# Mutating an antibody Fv against a Crp/Fnr family regulator

The surface this antibody covers is made of helices and a connecting loop. The helices present leucine, isoleucine and valine side chains bordered by arginine and lysine, while the loop offers an aspartate, a phenylalanine and backbone groups available for hydrogen bonding. The target is a Crp/Fnr family transcriptional regulator from Oscillatoriales, possibly just one domain of it.

Target sequence: MTSTNVNSTTLSLEKIVERIFAFRQITPIDRELLKTVLLSKDSFTSQDHSQINRVYEGVRSGTIWVIKDEK

Starting Fv: VH: QVQLQQSGPRLVRPSQTLSLTCAISGDSISRPLQPWSWIRQSPSRGLEWLGRTLVLIGVFNEYAVSVKSRITVNPDTSRNQFTLQLNSVTPEDTALYYCARNGEGRRRHALDYWGQGTLVTVSS VL: QSALTQPASVSGSPGQSITISCTGTSSDIGNFNTVTWYQQHPDKAPKVLLYYVNTRPSGVSSRFSGSKSGNTASLTISGLQAEDQADYHCSSLVRGSGIVFGGGTKLTVL

The predicted pose of the binder on its target:
Amino acid sequence: MTSTNVNSTTLSLEKIVERIFAFRQITPIDRELLKTVLLSKDSFTSQDHSQINRVYEGVRSGTIWVIKDEK
Amino acid sequence: QVQLQQSGPRLVRPSQTLSLTCAISGDSISRPLQPWSWIRQSPSRGLEWLGRTLVLIGVFNEYAVSVKSRITVNPDTSRNQFTLQLNSVTPEDTALYYCARNGEGRRRHALDYWGQGTLVTVSS
Amino acid sequence: QSALTQPASVSGSPGQSITISCTGTSSDIGNFNTVTWYQQHPDKAPKVLLYYVNTRPSGVSSRFSGSKSGNTASLTISGLQAEDQADYHCSSLVRGSGIVFGGGTKLTVL
Repeated sequence: MTSTNVNSTTLSLEKIVERIFAFRQITPIDRELLKTVLLSKDSFTSQDHSQINRVYEGVRSGTIWVIKDEK
Repeated sequence: QVQLQQSGPRLVRPSQTLSLTCAISGDSISRPLQPWSWIRQSPSRGLEWLGRTLVLIGVFNEYAVSVKSRITVNPDTSRNQFTLQLNSVTPEDTALYYCARNGEGRRRHALDYWGQGTLVTVSS
Repeated sequence: QSALTQPASVSGSPGQSITISCTGTSSDIGNFNTVTWYQQHPDKAPKVLLYYVNTRPSGVSSRFSGSKSGNTASLTISGLQAEDQADYHCSSLVRGSGIVFGGGTKLTVL
């Protein structure tokens, strides 16, 4: 695994987080993308931890709204 | 320091639901990037990962294809524990059941702390 | 059942080196570095020996080393000792299926 591959994976999570903060919401689609990334990545970097902590704190503080769907 | 303590019945009748609980001490079920798993072991199938739960923004669950229609894993953040429910059991579900913690970072798909194991027999 | 293939048993004499293989596909071993090796003594839970193909956790002897080539991961135990007699399991993440274990290998030290 090269650093380029690690950077591409990091940017993928970073893009999901970027969208969440741009719209201040987590949609059902965002939840599925997060689930896929969080459960399938080979490893997590400190930046990945930081990005996820940003999302967690945004939800806890009310800055980010979780949009629920009906199944 | 981290300990996983399992509890639940050791004998379950066919067609019933197998239920086990894993209580966590020395760590928290709520850590954002920390999945928690159930595994079983039998002589005929060896080790089988059954599923895991991750508490983050709500609950994320992932289940093994072989049991996904019958399994539920539920975290209980207030009691710092998580449960396994396996519906409609048959004698082929007889196994030694373990709960375990997934690791962090590069260990995230490794199981670094295991409960003591519970041998569950499915028999009439 | 098991998607990862391990030999059922291997044996060696004290002081020798042995290698245990774990063969899968490009979707579990070849393209990813999620291979974990466990040691399991009788009546005990498995213990991580190596993760991320070849990384040793703190407290695991440098006699244990790992590698992969193509779709095969390998655990090498050098300087065999009596206490190495145990079952050895590999695992990896299989996308869409979760974590999958190999069938296990019983190591006998003569």

All structures and outcomes here are computed predictions, and none has been tested by experiment. Antibody residues carry H: for the heavy chain or L: for the light chain, and target residues have no prefix. Numbering is sequential along each chain rather than following an antibody scheme. Each trial modifies the running best, which begins as the starting Fv.

## Trial 1: H:I57V

H:I57, in CDR-H2, rests against I26 and V55, and its backbone hydrogen-bonds to R31. The predicted verdict on H:I57V is that it is inconsequential, so the running best stands. Valine touches target residues I26 and V59 and lacks the hydrogen bond. This hydrophobic patch seems to accept either branched side chain.

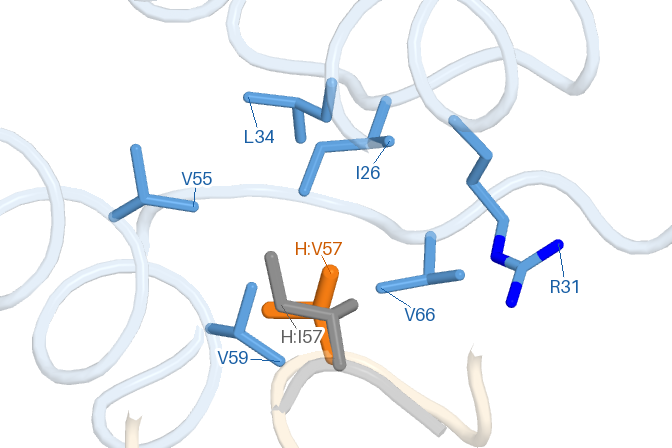
H:I57V, with the old side chain in gray, the new one in orange, and target residues including I26, V55 and V59 in blue. Only one of the repeated predictions is pictured each time, with dashes for its possible hydrogen bonds; the discussion ignores those that don't recur across predictions.

## Trial 2: H:R106E

H:R106, in CDR-H3, lies against S43. The H:R106E variant shows reduced predicted binding and is dropped. It has no reliably modelled pose, but a negative charge so near D42 could plausibly be repelled.

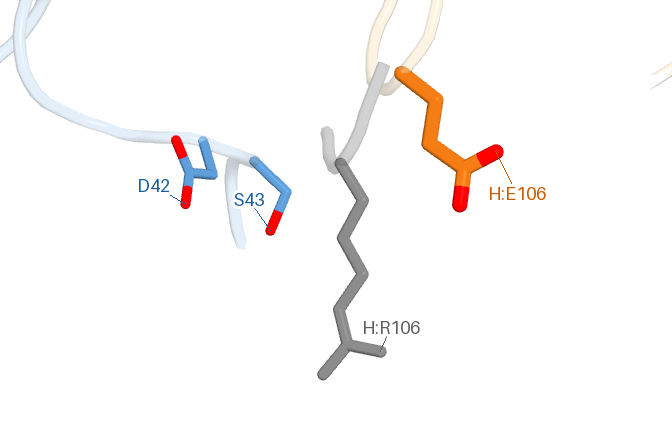
H:R106E beside target residues D42 and S43.

## Trial 3: H:G58E + L:R95V

H:G58 in CDR-H2 grazes R31, and L:R95 in CDR-L3 just reaches S40. With both mutations, the binder is predicted to bind about as strongly as the running best, and neither is kept.

The glutamate forms a salt bridge with R31, and the valine sits against S40. However, the backbones of H:I57 and H:V59 lose their hydrogen bonds to R31, so gains and losses may cancel.

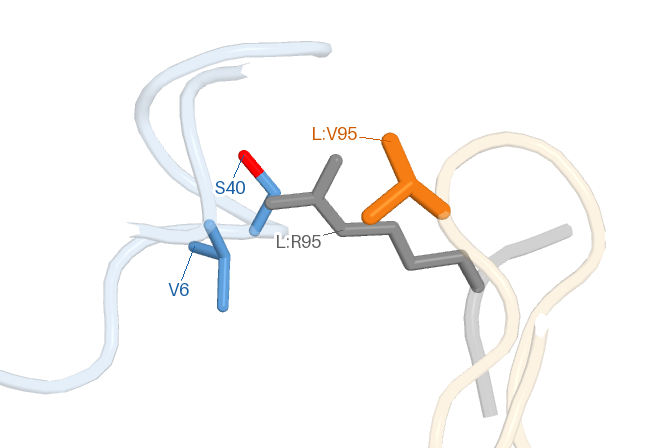
L:R95V with target residues V6 and S40.

## Trial 4: H:I57V + H:N102G

H:I57 contacts I26, V55 and R31, whereas H:N102 in CDR-H3 has no lasting contact with the target. For predicted binding, the pair is inconsequential and is set aside. Valine again meets target I26 and V59, this time keeping the backbone bond to R31. The glycine makes no steady contact, which fits the unchanged result.

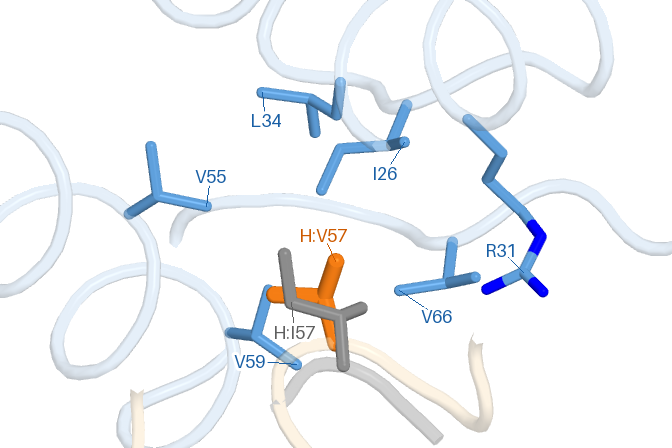
H:I57V among target residues I26, R31, V55 and V59.

## Trial 5: H:I57L + L:N33D

This trial changes H:I57, on the I26 and V55 patch, together with L:N33 in CDR-L1, whose backbone hydrogen-bonds to D42. As long as both mutations are included, the binder is expected to underperform the running best, so they are discarded.

No dependable pose emerges. The aspartate might repel D42, or leucine's different branching might fit poorly, and the trial cannot separate the two.

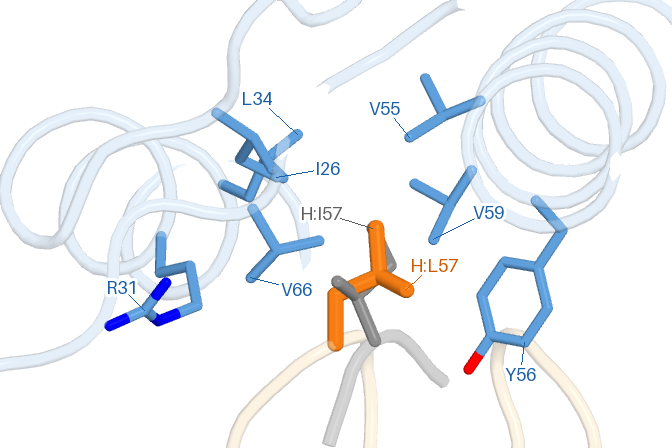
H:I57L near target residues I26, R31, V55 and Y56.

## Trial 6: L:F32L

L:F32, in CDR-L1, only brushes D42. The computed verdict on H:independent of other changes is detrimental for L:F32L, and the running best is unchanged. The variant cannot be placed on the target with confidence, and so faint an original contact does not explain the loss.

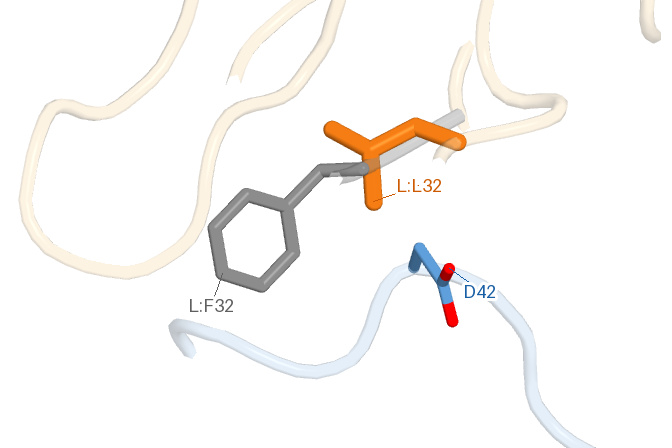
L:F32L next to target residue D42.

## Trial 7: H:R106S

Here the arginine lying against S43 becomes a small, neutral serine. The H:R106S variant shows reduced binding in the prediction and is not kept. Its pose is uncertain. Since serine loses ground as glutamate does, repulsion cannot be the whole explanation, and arginine's length or positive charge probably contributes.

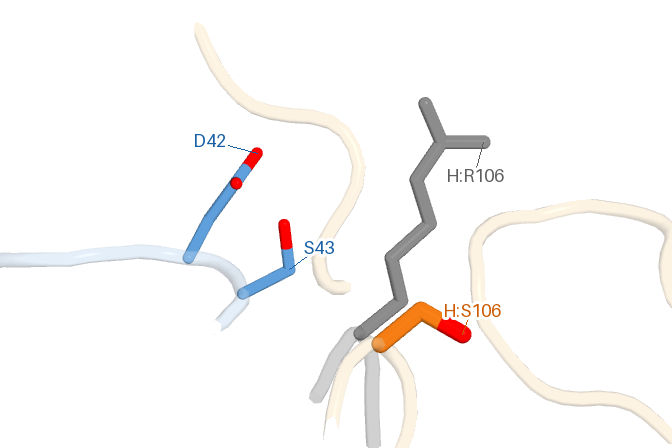
H:R106S beside target residues D42 and S43.

## Trial 8: H:P32L + H:P35L

Neither of these CDR-H1 prolines is in steady contact with the target. With leucine at both positions, the binder is predicted to bind far more strongly and becomes the running best.

H:L32 lies across H49, I52, N53 and Y56, while H:L35 only skims L39. Elsewhere, H:G105 gains a backbone-to-backbone hydrogen bond with F44, although H:I57 lets go of V55 and its bond to R31. Burying more of the helix surface is a likely benefit, and removing prolines may let the loop rearrange. Neither mutation is tested alone, so the credit belongs to the pair.

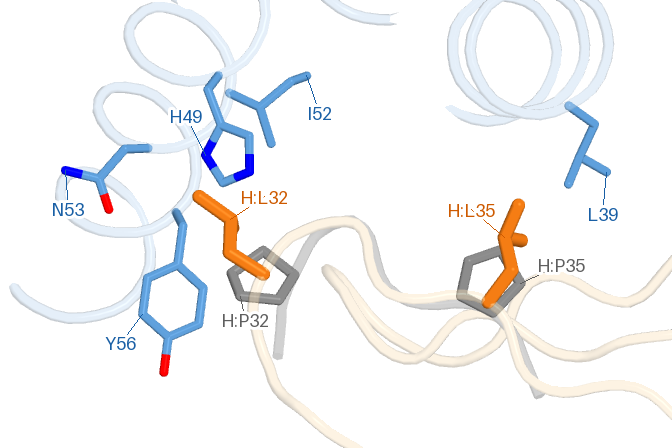
H:P32L + H:P35L with target residues L39, H49, I52, N53 and Y56.

## Trial 9: H:R106E

In the new running best, H:R106 still leans on S43. For modelled binding, H:R106E is harmful here too, and arginine stays. Glutamate keeps the S43 contact, and hydrogen bonds form from H:I57 to R31 and from H:R108 to K41, but the bond between H:G105 and F44 disappears. The result again suggests that arginine suits the neighbourhood of the acidic D42.

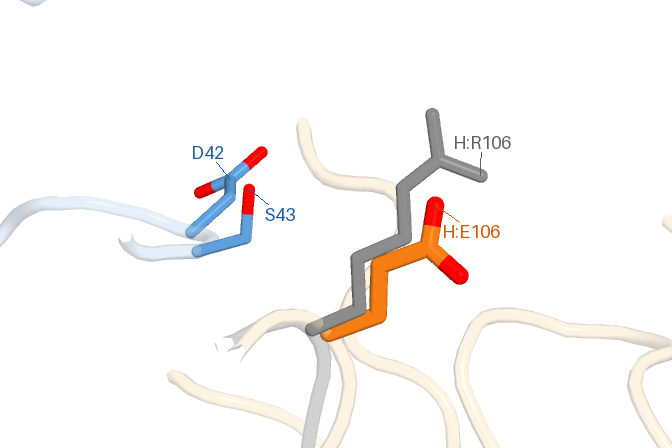
H:R106E with target residues D42 and S43.

## Trial 10: L:F32S

L:F32, at the fringe of D42, now becomes serine. With L:F32S included, the binder is expected to outbind the running best, and the mutation is carried forward.

Serine has no steady target contact itself, but its neighbour L:N33 gains a hydrogen bond to D42. H:R108 also bonds to the K41 backbone, and H:I57 recovers its backbone bond to R31. Removing bulk may let the nearby loops settle. The leucine tried earlier, in the starting Fv, may have been too large to do this.

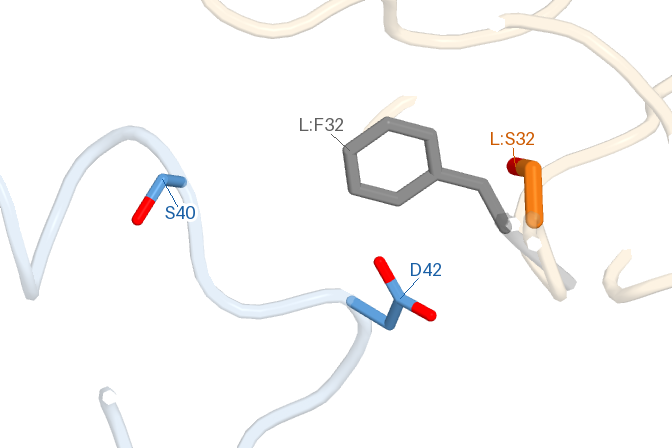
L:F32S near target residues S40 and D42.

## Trial 11: H:V59L + H:F60D

In CDR-H2, the H:V59 backbone hydrogen-bonds to R31, and H:F60 presses against R31, K35 and L38. The predicted verdict on this pair is strongly detrimental, and it is rejected.

The leucine touches R31 and L34, but the aspartate loses the ring's packing and ends up near D69, a like charge. Lost packing and repulsion are plausible causes, though H:V59L may share the blame. Nearby arginine and lysine do not necessarily call for an acid, because their long stems also offer nonpolar surface.

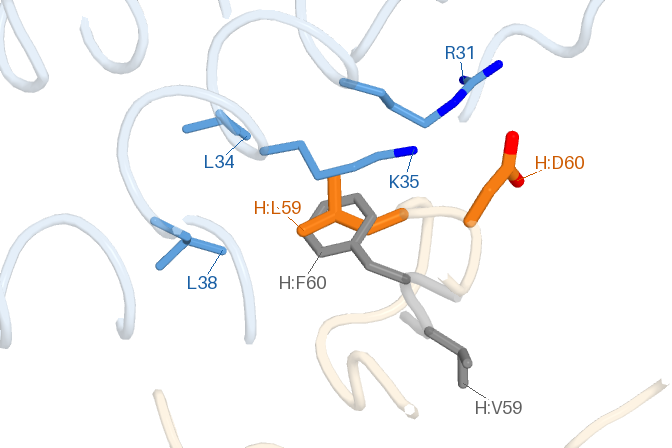
H:V59L + H:F60D with target residues R31, L34, K35 and L38, the old binder overlaid on the new pose.

## Trial 12: H:F60L

This time H:F60, spanning R31, K35 and L38, changes alone. The H:F60L variant shows reduced predicted binding, so phenylalanine remains. Leucine reaches only K35. Hydrophobic character alone seems insufficient where a broad ring can cover more of the helix.

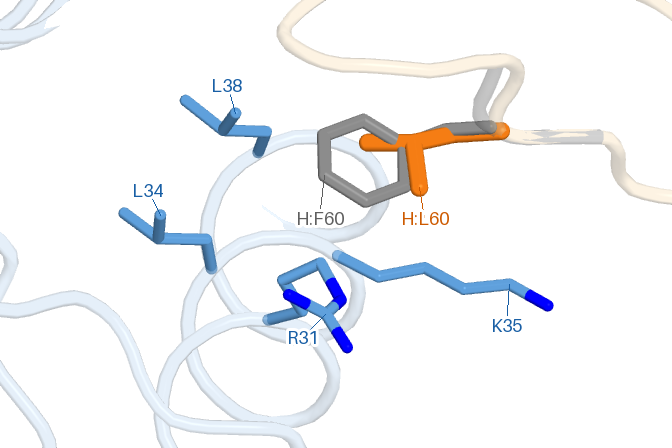
H:F60L against target residues R31, L34, K35 and L38.

## Trial 13: L:T34R + L:R95H

L:T34 in CDR-L1 contacts D42, and L:R95 contacts S40. The double mutant is predicted to bind more weakly than the running best and is dropped.

The new arginine makes a salt bridge with D42 and a hydrogen bond to the S40 backbone, while the histidine has no lasting contact. Across the interface, H:L32 loses H49, N53 and Y56. That lost packing may outweigh the new polar contacts, though neither mutation can be singled out.

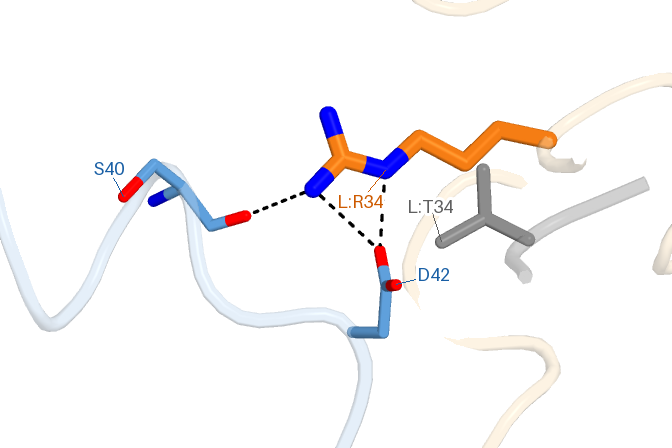
L:T34R with target residues S40 and D42.

## Trial 14: L:N33Y + L:T34K

Both original residues touch D42, and L:N33 also hydrogen-bonds to it. For predicted binding, the pair is very harmful, and the running best holds.

Lysine forms a salt bridge with D42, but tyrosine finds no steady partner, and H:L32 again parts from H49, N53 and Y56. A long basic residue at L:34 may disturb how the Fv sits, and losing the asparagine may add to the cost.

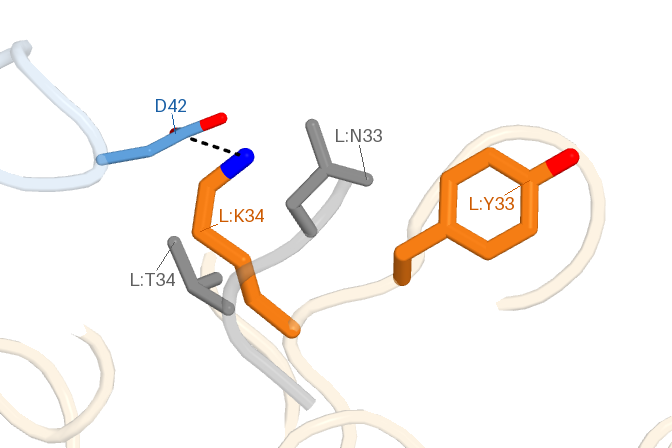
L:N33Y + L:T34K around target residue D42.

## Trial 15: H:L33D

H:L33, in CDR-H1, nestles among F44, H49 and I52. As long as H:L33D is included, the binder is expected to fall far below the running best, so it is not adopted.

Aspartate still touches F44 and hydrogen-bonds to H49, but it loses I52. H:L32 also loses H49, and H:R108 gives up contacts with K41 and D42. The new hydrogen bond probably cannot repay the cost of stripping water from a charge in this largely nonpolar site.

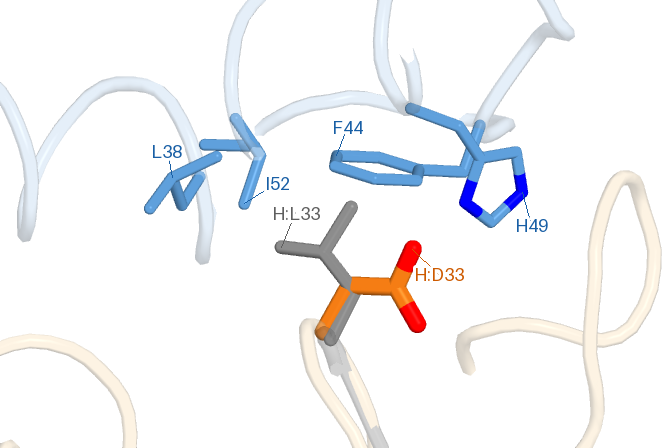
H:L33D among target residues L38, F44, H49 and I52.

## Trial 16: L:S32A

L:S32 makes no persistent contact with the target. The computed verdict on L:S32A is that it makes little difference, and serine is retained. Alanine likewise stays clear of the target, suggesting that small size matters here more than the hydroxyl group.

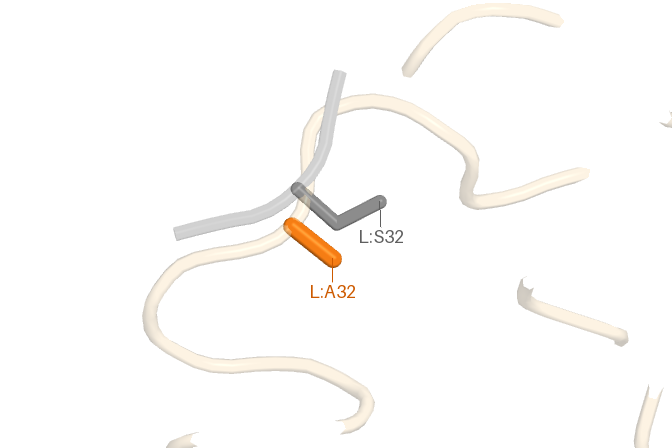
L:S32A, with no target residue close enough to be drawn.

## Trial 17: H:L33G

This mutation removes the H:L33 side chain that meets F44, H49 and I52. The H:L33G variant shows improved predicted binding and becomes the running best.

The pose shifts, leaving glycine in only faint contact with L39 and F44. H:L32 trades N53 and Y56 for L38 and F44, and H:L54 gains K35, while H:R52 loses its bond to the L39 backbone. Glycine apparently gives the neighbouring leucine the room or flexibility to take over the hydrophobic patch, without the charge that aspartate brings.

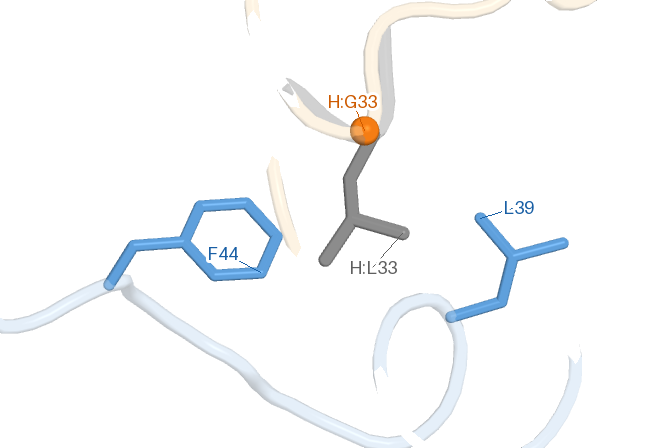
H:L33G with target residues L39 and F44, the old binder overlaid on the new pose.

## Trial 18: H:L32I

H:L32 now sits against L38, F44, H49 and I52. With isoleucine there, the binder is predicted to bind more weakly than the running best, so leucine stays. Isoleucine touches the same residues, though the H:R106 backbone loses a hydrogen bond to D42. The local contacts do not explain the drop, but branching closer to the backbone may subtly alter the fit.

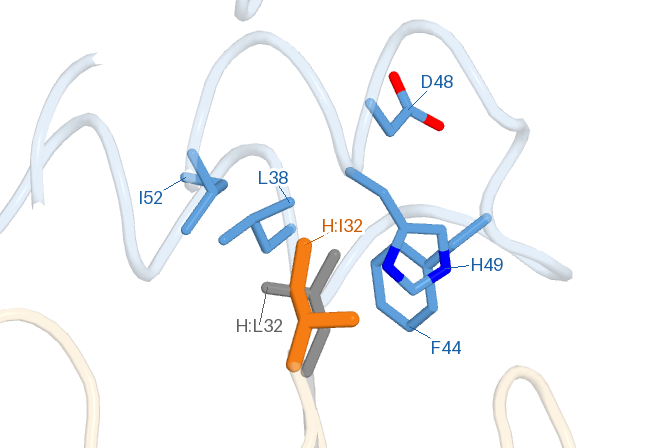
H:L32I among target residues L38, F44, D48, H49 and I52.

## The resulting design

The overall best carries H:P32L + H:L33G + H:P35L + L:F32S. It is predicted to bind far better than the starting Fv, and its interface is modelled with confidence.

Final Fv: VH: QVQLQQSGPRLVRPSQTLSLTCAISGDSISRLGQLWSWIRQSPSRGLEWLGRTLVLIGVFNEYAVSVKSRITVNPDTSRNQFTLQLNSVTPEDTALYYCARNGEGRRRHALDYWGQGTLVTVSS VL: QSALTQPASVSGSPGQSITISCTGTSSDIGNSNTVTWYQQHPDKAPKVLLYYVNTRPSGVSSRFSGSKSGNTASLTISGLQAEDQADYHCSSLVRGSGIVFGGGTKLTVL

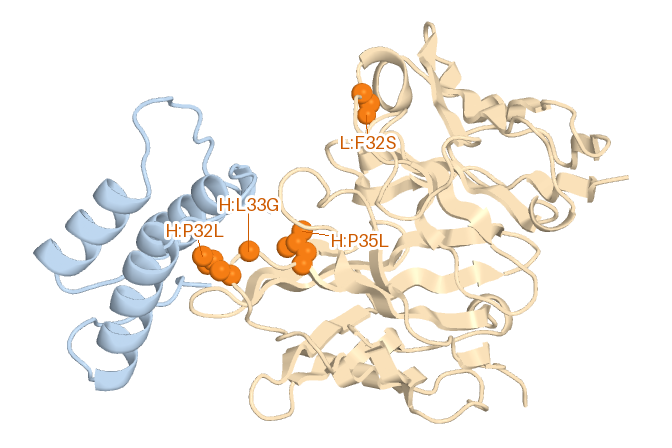
The whole final complex, with the target in pale blue, the binder in pale orange and the side chains that differ from the start as orange spheres.

## What this target wants from a binder

The predictions favor an interface carried by the heavy chain, with hydrophobic side chains against the target's helices. Leucine at H:32, introduced together with leucine at H:35, covers L38, F44, H49 and I52 and does best with glycine beside it at H:33. In CDR-H2, H:L54 and H:L56 cover L34, K35, L38 and L39 between them. H:I57 reaches I26, V55 and Y56, and valine is tolerated there in the starting Fv. Against R31 and K35, phenylalanine is preferred to leucine at H:60.

Along the target's loop, the modelled interface relies on arginines, with H:R106 at D42 and H:R108 hydrogen-bonding to the backbone of L39 and K41. On the light chain, a small serine or alanine is favored at L:32.

The predictions argue against acids at H:33 and H:106, serine at H:106 and isoleucine at H:32. Aspartate at H:60, replacements for L:N33 and long basic residues at L:34 also look unfavorable, although each is tried only alongside another mutation. No variant that adds a salt bridge improves predicted binding, so preserving the fit of the hydrophobic surfaces appears to matter more than pairing charges.